Biochemist: A single lysine stands among the glycines, prolines and aliphatic residues of this site on a DUF3168 domain-containing protein from Micrococcaceae.

The target sequence is: MGSRVLFTDLELYLTGRIRQELAAIAAPITQNVFVSNQFPSPARPKAVVVRDDSGPQTSIITKEPSIGITVLAGDDPTQGQQATELANLVFMIVGDCAGPEPGNPVAKVVNATGPFKVTEESGQPRRYMTFELAVVGIPFT

The starting design, a 78-residue minibinder, is: NPKEDEDIANVVLYYLYLVQEDVQSRKTPVTDADIEAFYSKFKEEVPKYLPAENKEIIDRAVELFKKMVEELIDELQQ

Backbone model:
Amino acid sequence: MGSRVLFTDLELYLTGRIRQELAAIAAPITQNVFVSNQFPSPARPKAVVVRDDSGPQTSIITKEPSIGITVLAGDDPTQGQQATELANLVFMIVGDCAGPEPGNPVAKVVNATGPFKVTEESGQPRRYMTFELAVVGIPFT
Amino acid sequence: NPKEDEDIANVVLYYLYLVQEDVQSRKTPVTDADIEAFYSKFKEEVPKYLPAENKEIIDRAVELFKKMVEELIDELQQ
């Protein structure tokens, strides 16, 4: 009977990390970005939505969840460059998030795919990306 | 101290993940010398992420790492 491991709220960690890193980038595209695990209602000019789709526990210490991230930016279909620019920054931020720093559950970015264009009925430019992560838990004692 | 416990756990589990990757990449069983090398590497690294001058915190982290390395290797090499 080995040690028990508690896996923490990955959506909370990732939304916080993305929000913090976007705020630290001093560029017009990163200002006033809504970052959440839920789509904004009403719509926001710039939004990043993180969804943890879960995944298998692959060892006594590791879970490998699939993460989906949606980026919305721009007011109409002609403003797709805003969505691409923001999505590329988010892709960089999450793709480089693994490390041993306190509070970070992400040990490795196993796979990163996208950003992809996604057609939205509203017409707001939308991008989607996915990550497969290796996350570690906290020992439960 | 929940924050201290979480800080210790994050560093330990990150390096434990690296041990898992190493062990899983091997063609042969891990040796006692390999295990001692895992411990030595962790002892070198842990002061970079925890208060280096606080011997109690460092010792707690090292003790947890050693315990979990033993459990992990038992699981991976059954």
């Amino acid at each position: 009977m080995g040690s028990r491991v508690l896996f923490t709220d990955l959506e909370l960690y990732l939304t916080g990390r993305i929000r913090q890193e976007l705020a630290a980038i001093a560029a017009p595209i990163t200002q006033n970005v809504f970052v959440s695990n839920q789509f904004p209602s009403p719509a926001r000019p710039k939004a990043v939505v993180v969804r943890d789709d879960s995944g298998p526990q692959t060892s006594i210490i590791t879970k490998e969840p699939s993460i989906g991230i949606t980026v919305l930016a721009g007011d109409d279909p002609t403003q797709g460059q805003q969505a691409t620019e923001l999505a590329n920054l988010v892709f960089m931020i999450v793709g480089d998030c693994a490390g041993p720093e306190p509070g970070n559950p992400v040990a490795k970015v196993v796979n990163a795919t996208g950003p992809f264009k996604v057609t939205e009925e509203s017409g707001q430019p939308r991008r989607y990306m996915t990550f497969e992560l290796a996350v570690v838990g906290i020992p439960f004692t | 101290n929940p924050k201290e416990d979480e800080d210790i756990a994050n560093v330990v589990l990150y390096y434990l993940y690296l041990v898992q990757e190493d062990v899983q990449s091997r063609k042969t069983p891990v040796t006692d010398a390999d295990i001692e090398a895992f411990y030595s590497k962790f002892k070198e690294e842990v002061p970079k992420y925890l208060p280096a001058e606080n011997k109690e915190i460092i010792d707690r982290a090292v003790e947890l790492f050693k315990k979990m390395v033993e459990e992990l290797i038992d699981e991976l090499q059954q």

How do the two meet?

Structural biologist: Every structure and outcome here is computed, and none has been tested experimentally. The binder's first helix lies across target loops and strands, reaching that lysine, Lys108. Its second helix touches target Pro100, and its third meets target Ser3, Ile60 and Pro139. Each step edits the best design so far, the current lead, and is compared with it.

Biochemist: What does Leu72→Lys do in the binder's third helix?

Structural biologist: Computed binding goes down. The leucine rests against target Ile60, while the lysine variant cannot be placed reliably on the target. A charged side chain is probably a poor partner for that isoleucine. The starting design remains the current lead.

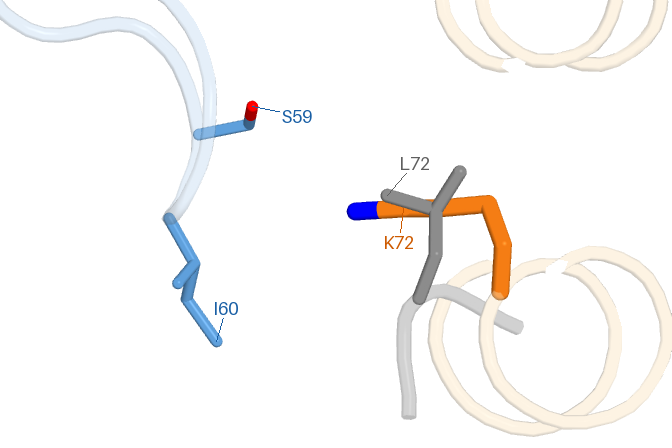
Leu72→Lys near target Ser59 and Ile60, with the old side chain gray, the new one orange and target residues blue. Throughout, dashed lines are the polar contacts of just the one model drawn; some don't hold up in repeat predictions, and the text doesn't count them.

Biochemist: And Glu71→Val, next door?

Structural biologist: That is predicted to weaken binding. The glutamate hydrogen-bonds to target Ser3, including its backbone, which a valine side chain cannot do. Losing those bonds is a plausible cause, though the variant's position on the target is uncertain.

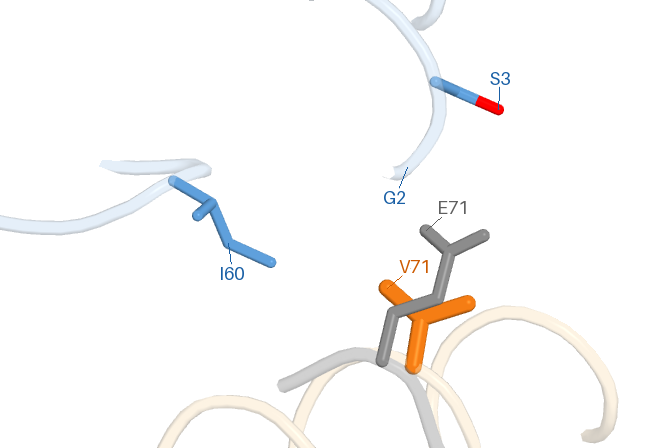
Glu71→Val beside target Gly2, Ser3 and Ile60.

Biochemist: What about Gln20→His in the first helix?

Structural biologist: It is expected to hurt badly. The glutamine hydrogen-bonds to target Ser59 and Thr62, and with histidine no dependable complex emerges. Histidine can form hydrogen bonds too, but its rigid ring may not reach the same partners as the flexible glutamine.

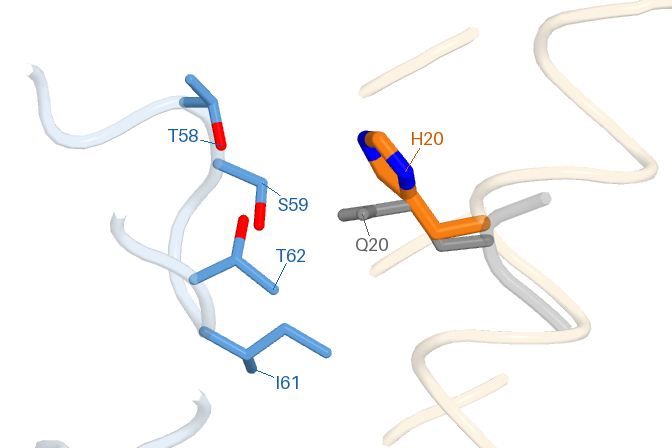
Gln20→His with target Thr58, Ser59, Ile61 and Thr62.

Biochemist: How does Leu13→Glu fare, in the same helix?

Structural biologist: The variant is predicted to bind more weakly. The leucine sits against target Ile61, Val136 and Pro139, a nonpolar patch where burying a carboxylate should be costly. That is an inference, since the glutamate's contacts cannot be assigned.

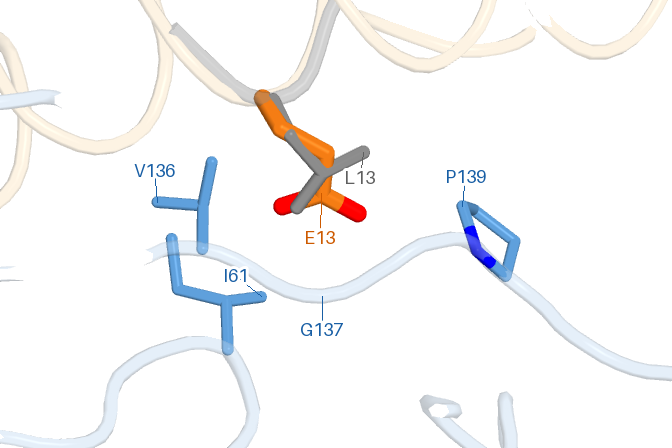
Leu13→Glu among target Ile61, Val136, Gly137 and Pro139.

Biochemist: And Tyr17→Gln, a turn further along?

Structural biologist: Computed binding drops sharply. The tyrosine lies across target Thr62, Ala107, Lys108 and Ala134. The variant has no convincing bound arrangement, perhaps because a slim amide cannot cover the surface that an aromatic ring does.

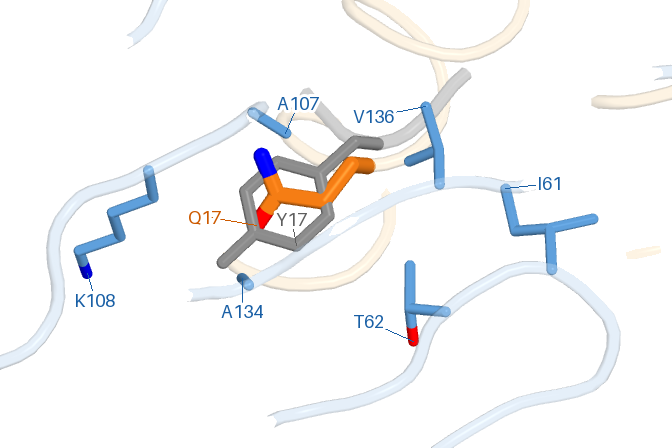
Tyr17→Gln with target Thr62, Ala107, Lys108, Ala134 and nearby residues.

Biochemist: What happens with Ala9→Phe, earlier in that helix?

Structural biologist: It is predicted to be damaging. The alanine tucks against target Ile138 and Pro139, where a phenyl ring may lack room, although the new complex is too uncertain to show a clash. The starting design still leads.

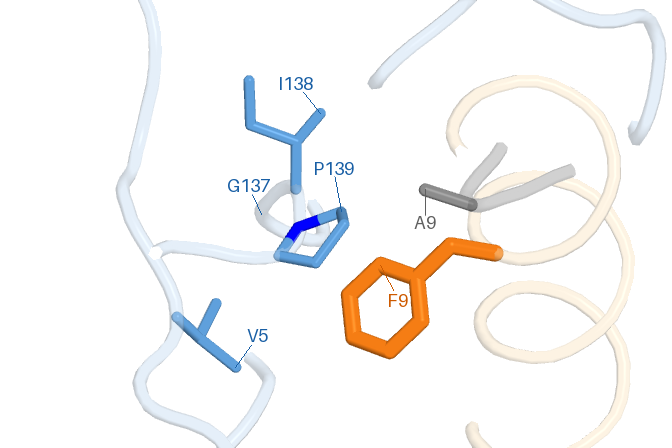
Ala9→Phe near target Val5, Gly137, Ile138 and Pro139.

Biochemist: What of Tyr49→Phe in the second helix?

Structural biologist: It is predicted to be tolerated, with essentially no change. Either ring leans on target Pro100, suggesting that the hydroxyl adds little there. The current lead keeps its tyrosine.

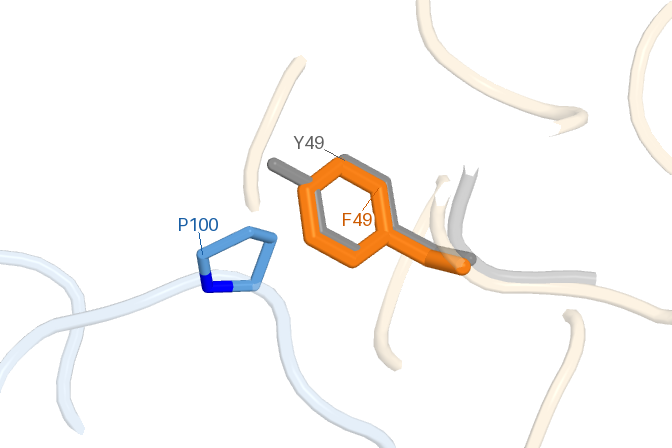
Tyr49→Phe beside target Pro100.

Biochemist: Back in the first helix, what does Leu13→Met do?

Structural biologist: Computed binding goes up greatly, and this becomes the current lead. Methionine keeps the leucine's contacts with target Ile61, Val136 and Pro139 and adds Gly137. Binder Gln20 also gains contact with target Ile61. Unlike glutamate, methionine keeps the patch nonpolar, and its longer, unbranched chain may follow the surface better than leucine does.

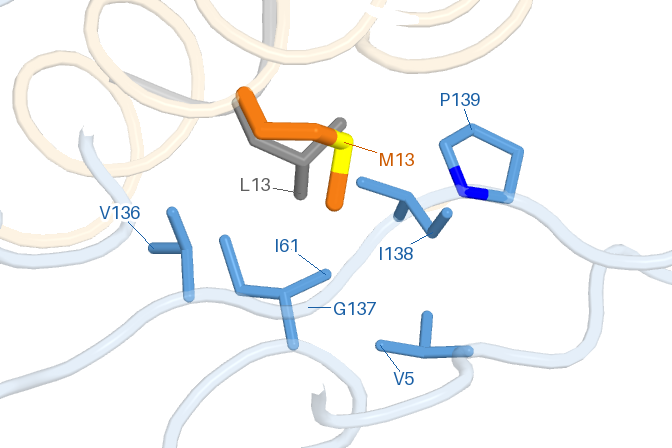
Leu13→Met among target Val5, Ile61 and Val136 through Pro139.

Biochemist: With Met13 in place, what about its neighbour, Tyr14→Trp?

Structural biologist: That is expected to hurt. Both rings contact target Gly99, Pro100 and Ala107, but binder Asp7 loses target Pro102 and binder Tyr15 loses target Pro100. Gains elsewhere, such as binder Met13 reaching target Val5, apparently do not compensate. The larger ring may shift the helix against this proline-rich loop.

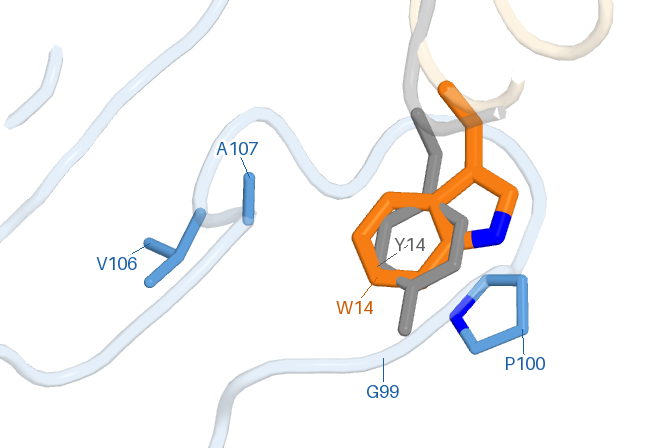
Tyr14→Trp with target Gly99, Pro100, Val106 and Ala107.

Biochemist: How does Gln20→His behave in this background?

Structural biologist: It is again predicted to weaken binding. Histidine touches target Ser59 but gives up the hydrogen bonds to Ser59 and Thr62 and the contact with Ile61. The salt bridge from binder Glu21 to target Lys108 also disappears. Both steps with this edit suggest that glutamine's hydrogen-bonding geometry matters.

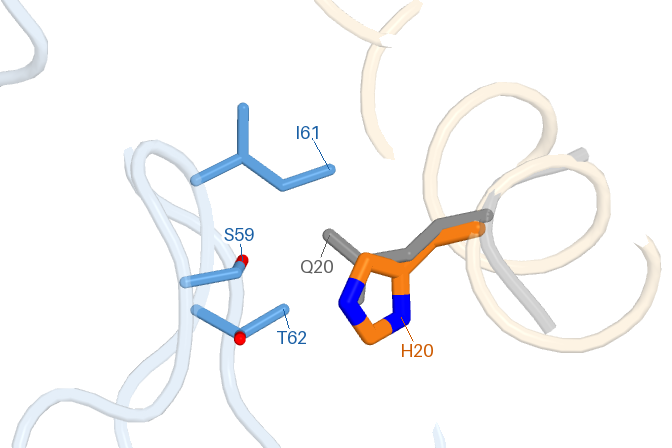
Gln20→His beside target Ser59, Ile61 and Thr62.

Biochemist: And Val11→Arg, also in the first helix?

Structural biologist: Computed binding goes down. The valine only grazes target Pro100, whereas arginine rests on Pro102, and contacts appear elsewhere with target Val5 and Pro139. However, binder Leu16 and Gln20 both lose their packing against target Ile61. That trade may be unfavorable, though the contacts do not settle the cause.

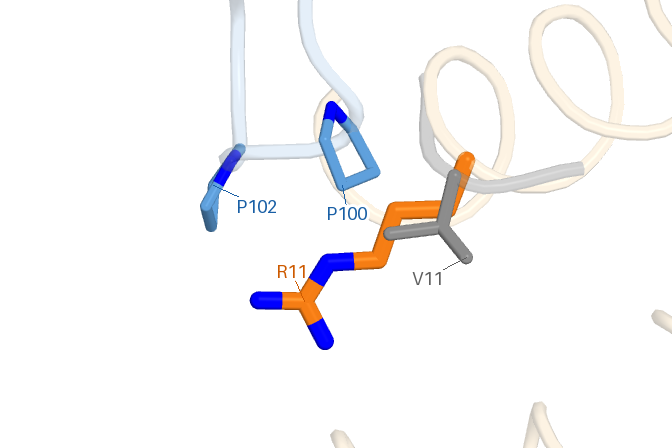
Val11→Arg near target Pro100 and Pro102.

Biochemist: What does Glu21→Lys do, further along that helix?

Structural biologist: This design is predicted to bind more weakly. The glutamate forms a salt bridge with target Lys108, while the new lysine finds no lasting partner. Binder Val11 picks up target Pro102, but replacing an attractive pair with like charges probably outweighs that.

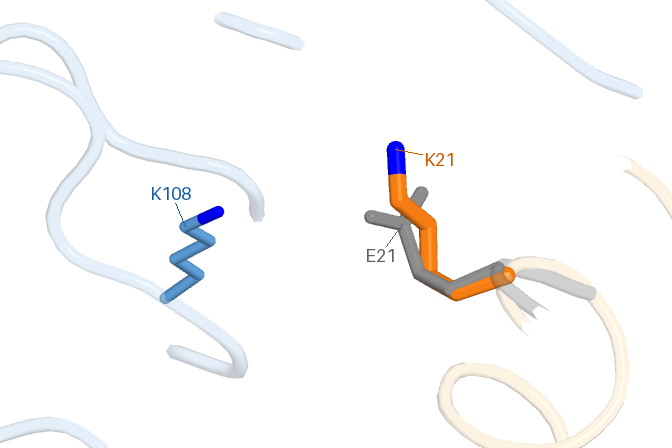
Glu21→Lys beside target Lys108.

Biochemist: How about Tyr17→Met?

Structural biologist: It is predicted to be very damaging. Methionine retains target Ala107 and Val136, which the tyrosine also touches in the current lead, but loses Thr62, Lys108 and Ala134. Binder Gln20 loses both its contact with target Ile61 and its hydrogen bond to Thr62. Together with the glutamine result, this suggests that the site favors a broad ring and that hydrophobicity alone is insufficient.

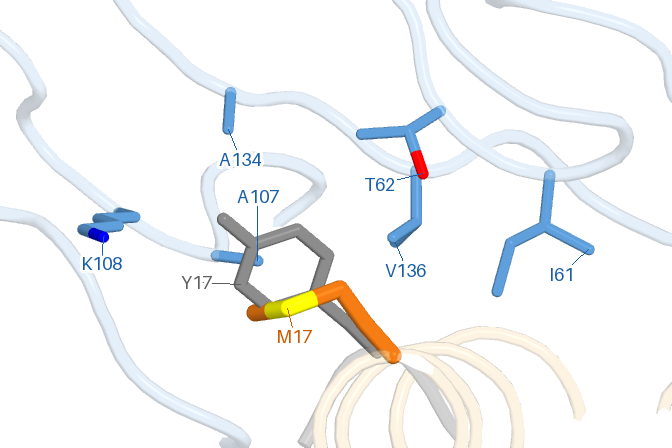
Tyr17→Met with target Ile61, Thr62, Ala107, Lys108, Ala134 and Val136.

Biochemist: What happens with Asn10→Thr, early in the first helix?

Structural biologist: It is predicted to strengthen binding greatly, so the current lead now carries Thr10 and Met13. Just before this edit, the asparagine touches target Gly103 without the backbone hydrogen bond it makes in the starting design. Threonine makes that bond and packs against both Gly103 and Asn104. Binder Val11 and Tyr49 gain target Pro102, and binder Met13 gains target Val5, although binder Leu16 loses target Ile61. The compact, hydroxyl-bearing side chain may let the loop sit more snugly against the binder.

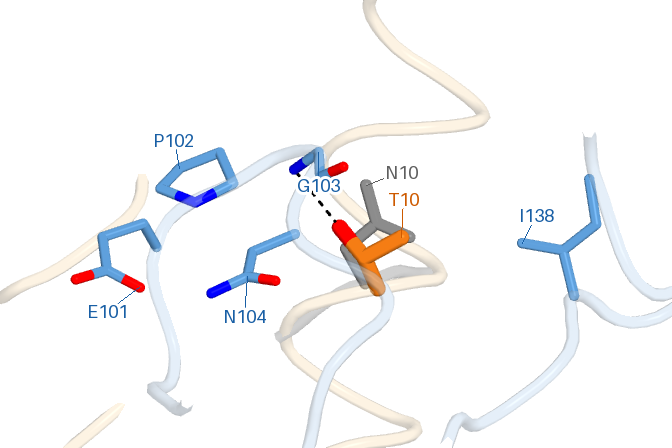
Asn10→Thr near target Glu101, Pro102, Gly103, Asn104 and Ile138.

Biochemist: On that design, what does Glu21→Trp do?

Structural biologist: Computed binding falls steeply. The salt bridge to target Lys108 is gone, and tryptophan lies against target Gly99 and Pro100 instead. Binder Met13, Tyr49 and Leu72 lose target Val5, Pro102 and Ile61 respectively, hinting that the whole binder shifts. Both replacements at this position point to the value of an acidic partner for the target's lysine.

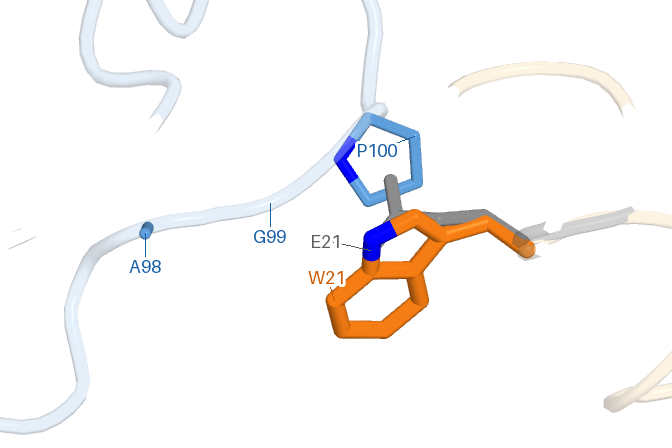
Glu21→Trp near target Ala98, Gly99 and Pro100, with the old binder laid onto the new pose.

Biochemist: And Glu6→Trp, near the start of the first helix?

Structural biologist: Computed binding stays about level, and the edit is not kept. The glutamate just brushes target Gly103. Tryptophan contacts target Thr8, Gly103 and Ile138 and hydrogen-bonds to the Gly103 backbone, while binder Lys67 loses its hydrogen bond to target Ser3. These changes may offset each other, so added contact need not mean a better design.

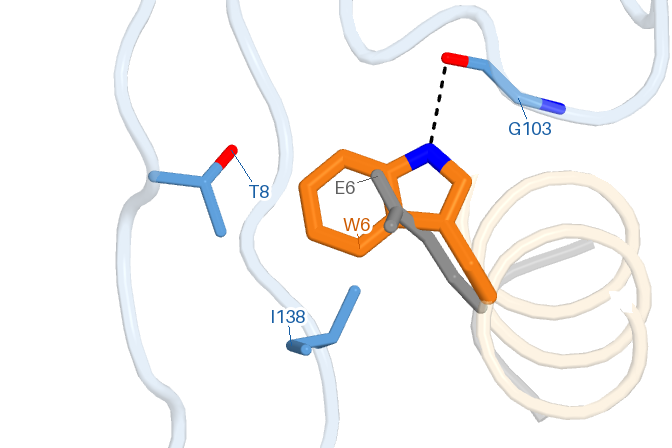
Glu6→Trp with target Thr8, Gly103 and Ile138.

Biochemist: What about Lys41→Tyr in the second helix?

Structural biologist: It is predicted to be neutral, leaving the current lead as it is. Neither side chain consistently reaches the target. Binder Leu16 regains target Ile61, while binder Thr10 loses target Asn104, binder Met13 loses target Val5, and the salt bridge to target Lys108 drops out. The contacts do not explain the unchanged outcome, which cautions against crediting the bridge alone for the results at binder position 21.

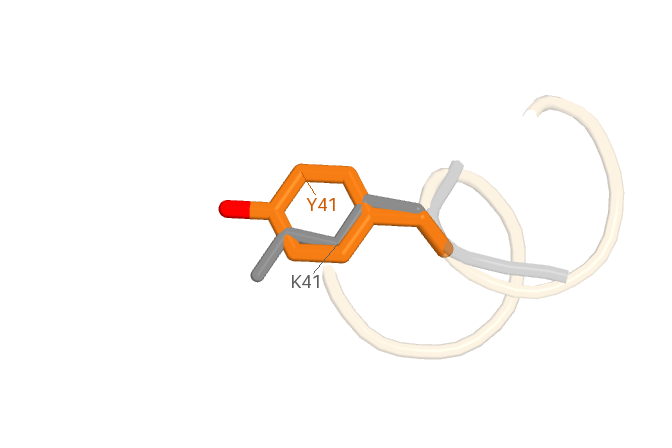
Lys41→Tyr, with no target residue close enough to be drawn.

Biochemist: How does Tyr17→Gly fare?

Structural biologist: It is expected to hurt severely. Glycine removes the ring that covers target Thr62, Ala107, Lys108 and Ala134, and no trustworthy placement of the binder remains. Lost coverage fits all three replacements here, and glycine may also destabilize the helix.

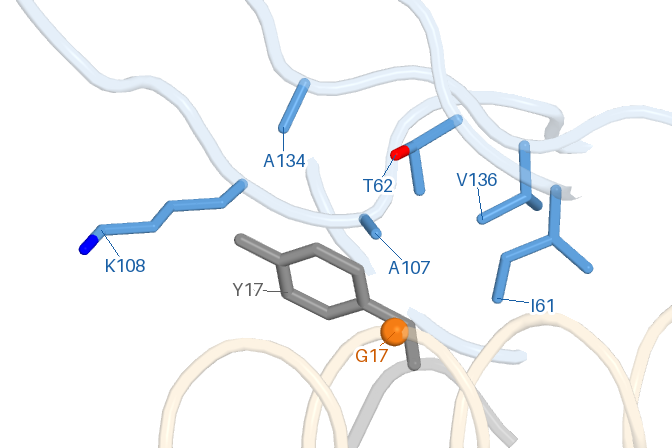
Tyr17→Gly among target Thr62, Ala107, Lys108, Ala134 and nearby residues.

Biochemist: Which design comes out best overall?

Structural biologist: The one with Asn10→Thr + Leu13→Met, which is predicted to bind far more tightly than the start and has a confidently modelled interface.

Its sequence is: NPKEDEDIATVVMYYLYLVQEDVQSRKTPVTDADIEAFYSKFKEEVPKYLPAENKEIIDRAVELFKKMVEELIDELQQ

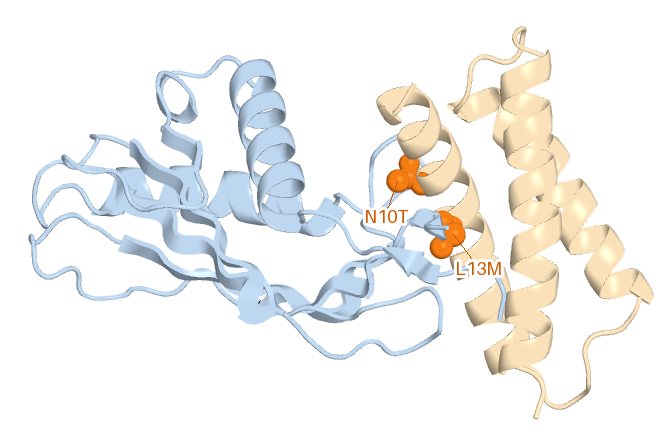
The whole final complex, with the target pale blue, the binder pale orange and the side chains from Asn10→Thr + Leu13→Met as orange spheres.

Biochemist: So what does this target want from a binder?

Structural biologist: The predictions favor an interface carried mainly by the first helix. At binder position 10 they favor a compact threonine that hydrogen-bonds to the backbone of target Gly103, and at 13 a flexible, nonpolar methionine against target Ile61, Val136 and Pro139. They also favor keeping binder Tyr17 as a broad ring over target Ala107 and Ala134, binder Gln20 as an amide for target Ser59 and Thr62, and binder Glu21 as an acid beside target Lys108.

Around that core, either tyrosine or phenylalanine at binder position 49 suits target Pro100. In the third helix, the predictions favor a hydrogen-bonding side chain at 71 for target Ser3 and a nonpolar one at 72 for target Ile60.

On the binder, they disfavor larger rings at 9 and 14, arginine at 11, glutamate at 13, histidine at 20, valine at 71 and lysine at 72. Giving up the acid at 21 is also expected to hurt, and giving up the ring at 17 is predicted to be very damaging with every replacement tried.